Researcher: The target is the ENTH domain of Schizosaccharomyces pombe Epsin-1: NFSKGYTDTQIKVRNATTNDSWGPSGTAMAEIAELTYDQNEMLEVMDIIDRRLNDKGKNWRHVFKSLSLLEYCLHNGSENVVRWAKDNIYIITTLREFVYVDDNGHDQGQNVRTKAKEITSLLEDEHALKEAR

The starting nanobody is: QVQLQESGGGLVQPGGSLRLSCAASGFTFDDYYMYWVRQAPEKGLEWVSTINGASDQTYYKDSVKGRFTVSRDNAKNTLYLQMNSLKPEDAAQYYCAKSGGTGGSYVDGPKSRGQGTQVTVSS

Predicted complex (target, then binder):
Amino acid sequence: NFSKGYTDTQIKVRNATTNDSWGPSGTAMAEIAELTYDQNEMLEVMDIIDRRLNDKGKNWRHVFKSLSLLEYCLHNGSENVVRWAKDNIYIITTLREFVYVDDNGHDQGQNVRTKAKEITSLLEDEHALKEAR
Amino acid sequence: QVQLQESGGGLVQPGGSLRLSCAASGFTFDDYYMYWVRQAPEKGLEWVSTINGASDQTYYKDSVKGRFTVSRDNAKNTLYLQMNSLKPEDAAQYYCAKSGGTGGSYVDGPKSRGQGTQVTVSS
């Protein structure tokens, strides 16, 4: 029963958005960006990004890496990624207020908030987005 | 197939309270952000509140902060909006919505939303 697991594309996105303190590689992001040129693959990529943006505060690296991958795909992937991001802008704009302070009192959420602000600004400025692509 | 059904609207006096519910099916509920949006007559959709799957991230439009509380019960696949200290400007059709849909926008709001429930505030 294939429907109980993740597809190969979804696995690639999950592997690119782990809690590891390193990664993903530029090669991994480029492979995912290339997949976005097929509409069905793009929707699979975006579904995992969406679900990882939804993660708990303690998994802030899932959120941060998913925003970073989205940003990469906005520059290097299909224009349908741009459409998806605009269609789902409420997720990105709310992450500008993401809060997670770890048990040691460190504000880990700042990385997420900063990336969300950068992506929101990119999406609202049509000229900047065209130039970046 | 994603299905969302809002309920709990009604008529209330200014200062009153209502609790909206949104029954969800057709997707893994706790994997997605959920939103509340609203629309007054002849106006565009207005974002109200957002909650993540674990409920540890909640967000509110400035005009409703301190008055509205979003929550979810993932065991019941249900999203809630507790609305206190209601004002005439809160009167609108309220919709719940799931993240990840296509065809949304800043202006038109998320396209994966239910039929809505009416909140009327009158003295």

Modeller: All structures and binding effects here are predictions, not measurements.

Researcher: Numbering each chain sequentially, what does Y35W do in the binder's CDR1?

Modeller: It is predicted to be very harmful. Y35 rests against target Y90, and with tryptophan no reliable binding arrangement emerges. The larger ring probably does not fit. The starting design remains the reference, our best so far.

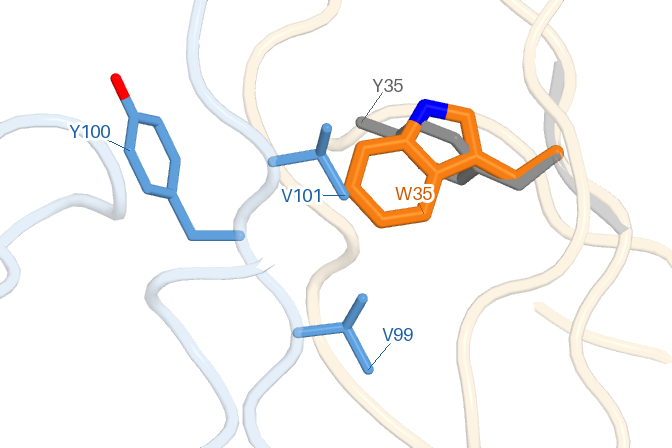
Y35W is shown near target V99, Y100 and V101, with the old side chain gray, the new one orange and target residues blue. In every panel, a dashed line is a polar contact in that particular model; a bond that most other predictions lack is treated as absent in the text.

Researcher: What about P110I in CDR3?

Modeller: This swap is predicted to be harmful. Proline lies against target Y90, while isoleucine finds no lasting partner. New backbone hydrogen bonds to target D87 and Y90 appear elsewhere, but binder Y35 and T50 lose their packing on target Y90 and T94. Proline's rigidity may help seat this face.

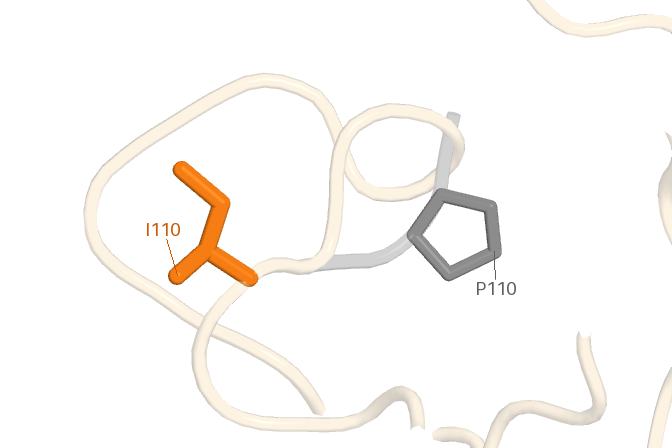
P110I is shown with no target residue near enough to draw.

Researcher: And Y33N in CDR1?

Modeller: A harmful effect is predicted. Y33 packs against target L53, N54 and I91 and hydrogen-bonds to the first two. Asparagine only grazes N54, and the binder sits differently. A small polar side chain seems a poor cover for this partly hydrophobic patch.

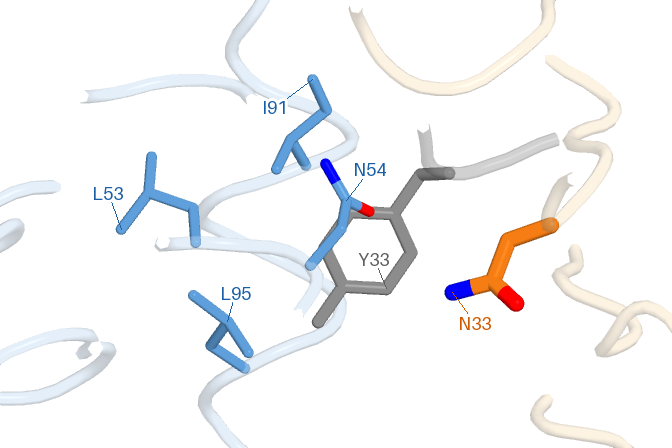
Y33N is shown with target L53, N54, I91 and L95.

Researcher: How does G109I in CDR3 fare?

Modeller: It is predicted to be severely harmful. G109 only brushes target Y90, yet the variant has no dependable placement. So faint a contact does not explain that; perhaps the loop needs glycine's small size or flexibility.

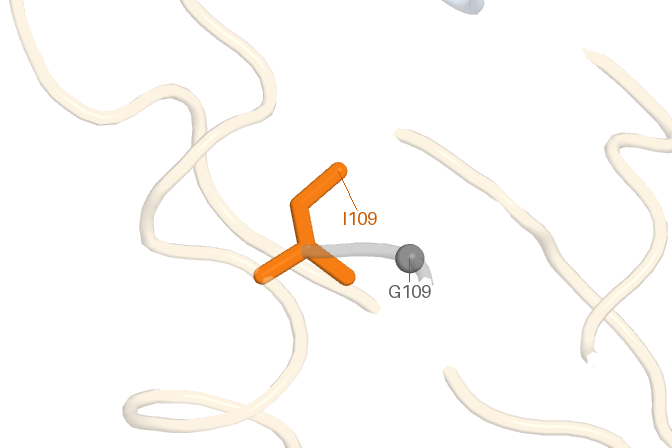
G109I is shown without any target residue in drawing range.

Researcher: Suppose N52Y in CDR2 comes with G100V in CDR3.

Modeller: The pair is predicted to be very harmful. In the reference, N52 hydrogen-bonds to the backbone of target D55, and the G100 backbone to target D50 and N88. The variant cannot be placed with confidence. Added bulk could disrupt either site, but neither swap is isolated.

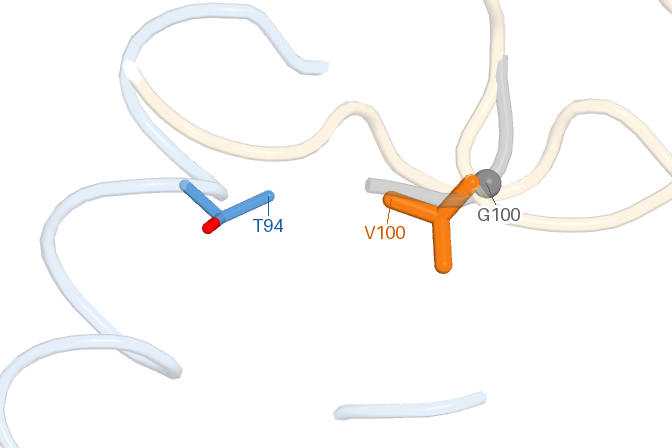
G100V is shown with target T94.

Researcher: What about T102G, G104R and Y106G together in CDR3?

Modeller: They are predicted to be slightly helpful, and all three enter the reference. Position 102 keeps a faint contact with target D87, position 104 moves from grazing D87 to grazing target Q39 and L43, and position 106 has no stable partner either way. Binder G100 loses its bond to target D50. These contacts do not explain the small gain.

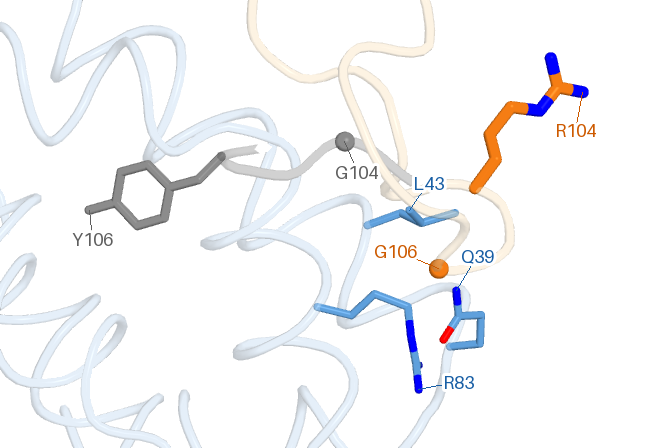
Y106G and G104R are shown with target Q39, L43 and R83.

Researcher: On that reference, what do G100N and R104I do in the same loop?

Modeller: The prediction is strongly harmful, with no convincing docked arrangement. The G100 backbone bonds to target N88 in the reference, while R104 makes only glancing contacts. Both variants replacing G100 lose a clear placement, suggesting little tolerance for a side chain there, though each carries another swap.

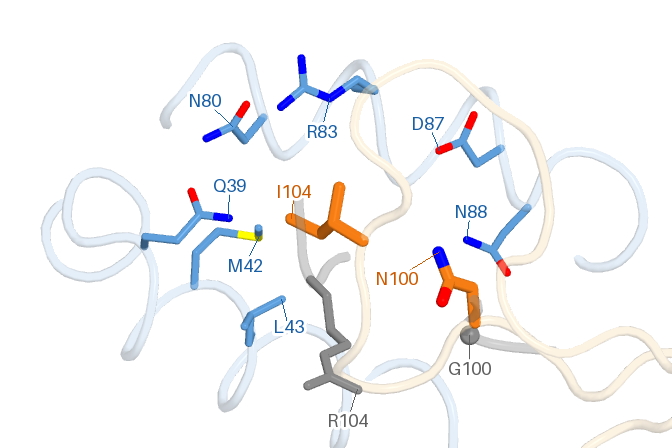
G100N and R104I are shown with target residues including Q39, L43, D87 and N88.

Researcher: And G53T with A54Y in CDR2?

Modeller: This variant is predicted to be very harmful. The G53 backbone bond to target N54 disappears, as does the packing of binder A54 against target K56. The binder shifts, gaining contacts through its Y35 and W47, but its D30 and D31 lose their backbone bonds to target N54, and D31 its salt bridge to target R51. The turn may be too tight for larger residues.

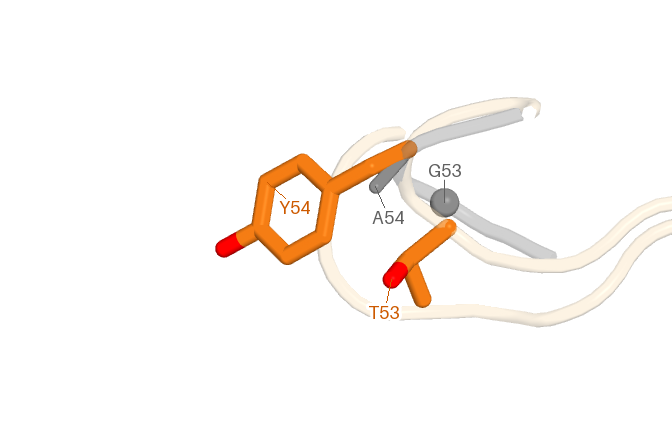
G53T and A54Y are shown with no target residue close enough to include.

Researcher: What happens with D31E in CDR1, plus G103P and R104G in CDR3?

Modeller: Together they are predicted to be harmful. E31 preserves the salt bridge to target R51 and the backbone bond to target N54. Replacing faint contacts, P103 packs against target M42 and R83, and the G104 backbone bonds to target D87. Further hydrogen bonds appear elsewhere, so the contacts leave the setback unexplained.

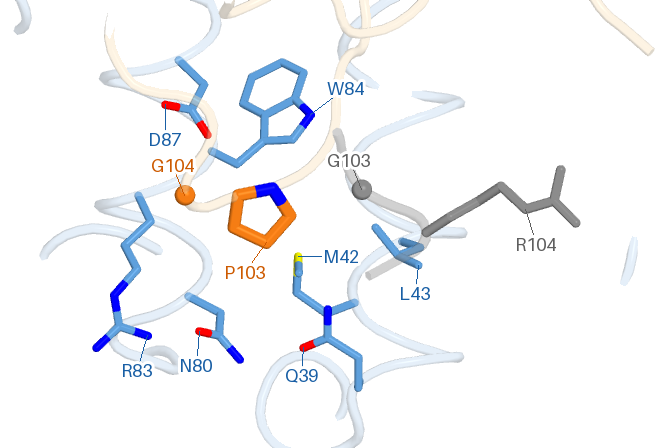
G103P and R104G are shown with target residues including M42, R83, W84 and D87.

Researcher: How about G103S, G106F and V107S in CDR3?

Modeller: That combination is predicted to be harmful. F106 gains packing against target Y90, while both serines merely skim target D87. Meanwhile, binder Y35 leaves target I91, and the binder's G101 backbone loses its bond to target N88. Those losses may outweigh the new aromatic contact.

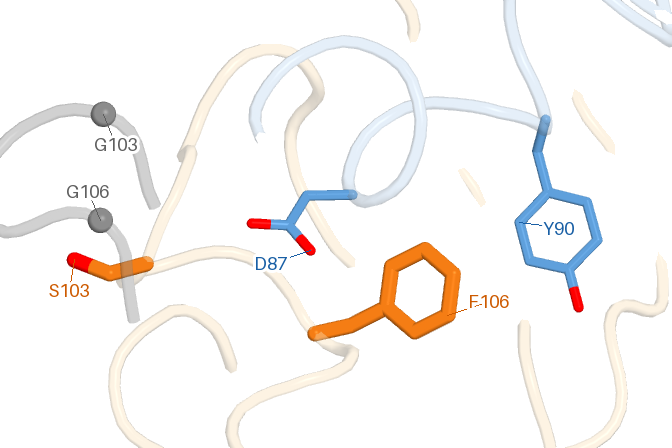
G103S and G106F are shown with target D87 and Y90.

Researcher: What do G53H and A54E do in CDR2?

Modeller: A very harmful effect is predicted. H53 hydrogen-bonds to the target backbone at N54, D55 and K56, but E54 hardly reaches K56 despite their opposite charges. The binder shifts: its D31 pairs with target K56 instead of R51, and its D30 and D31 backbones release target N54. Both variants enlarging this turn break the same CDR1 contacts, which suggests it needs to stay small.

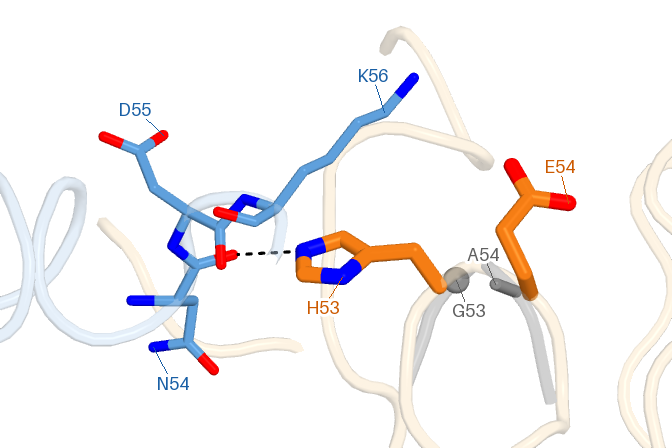
G53H and A54E are shown with target N54, D55 and K56.

Researcher: And D31E with Y33L in CDR1?

Modeller: These swaps are predicted to be helpful, and both join the reference. E31 retains aspartate's contacts, including the salt bridge to target R51. L33 gives up tyrosine's hydrogen bond to the target L53 backbone, but keeps the packing on target L53, N54 and I91 and the backbone bond to N54. Considering Y33N too, hydrophobic coverage seems to matter more than the hydroxyl. Still, neither swap appears alone, so the credit cannot be assigned.

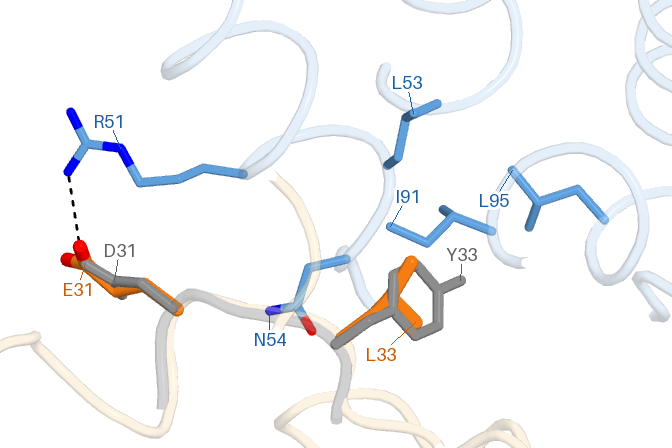
Y33L and D31E are shown with target R51, L53, N54, I91 and L95.

Researcher: What does G103P in CDR3 do by itself?

Modeller: It is predicted to be harmless, about level with the reference, and is not kept. Proline packs against target L43 where glycine has no steady partner. The binder's S105 backbone gains a bond to target D87, while its G101 loses one to target N88. The changes may cancel.

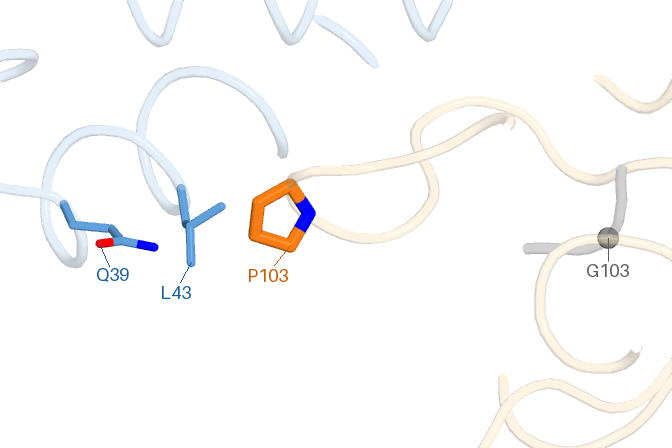
G103P is shown with target Q39 and L43.

Researcher: And S105D in CDR3?

Modeller: This swap is predicted to be helpful and is carried forward. Neither residue holds a lasting target contact, so the contacts offer no explanation. The added charge might influence the loop's shape or longer-range electrostatics.

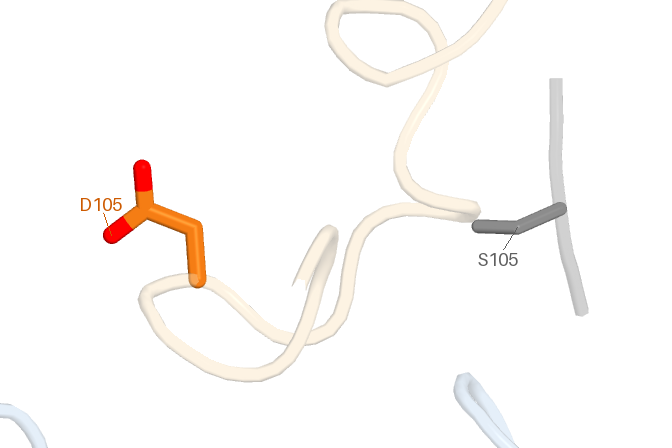
S105D is shown with no target residue within drawing distance.

Researcher: Which design is best overall?

Modeller: The one carrying D31E, Y33L, T102G, G104R, S105D and Y106G. It is predicted to be far better than the start, with a confidently modelled interface: QVQLQESGGGLVQPGGSLRLSCAASGFTFDEYLMYWVRQAPEKGLEWVSTINGASDQTYYKDSVKGRFTVSRDNAKNTLYLQMNSLKPEDAAQYYCAKSGGGGRDGVDGPKSRGQGTQVTVSS

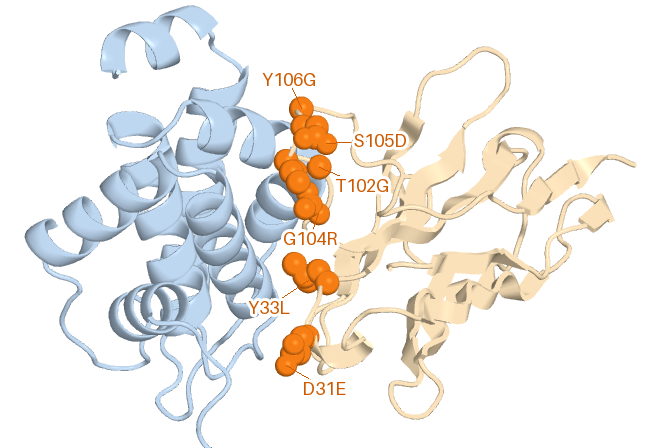
The final complex is shown with the target pale blue, the binder pale orange and side chains differing from the start as orange spheres.

Researcher: What does this target want from a binder?

Modeller: The predictions favor an acidic residue at binder position 31 facing target R51, and a hydrophobic one such as leucine at 33 covering target L53 and I91. Target N54 is held by the binder backbone at 30, 31, 33 and 53. The binder's aromatic Y35 and W47 meet target Y90, its Y59 covers target T94, E97 and F98, and its G100 and G101 backbones bond to target N88.

They also favor keeping binder G53, A54, G100 and G109 small and retaining P110, although the evidence for the first three comes from paired swaps. Binder positions 102 to 106 allow some change, with aspartate preferred to serine at 105. They disfavor tryptophan at 35, asparagine at 33, and new contacts that cost the binder its hold on target R51 and N54.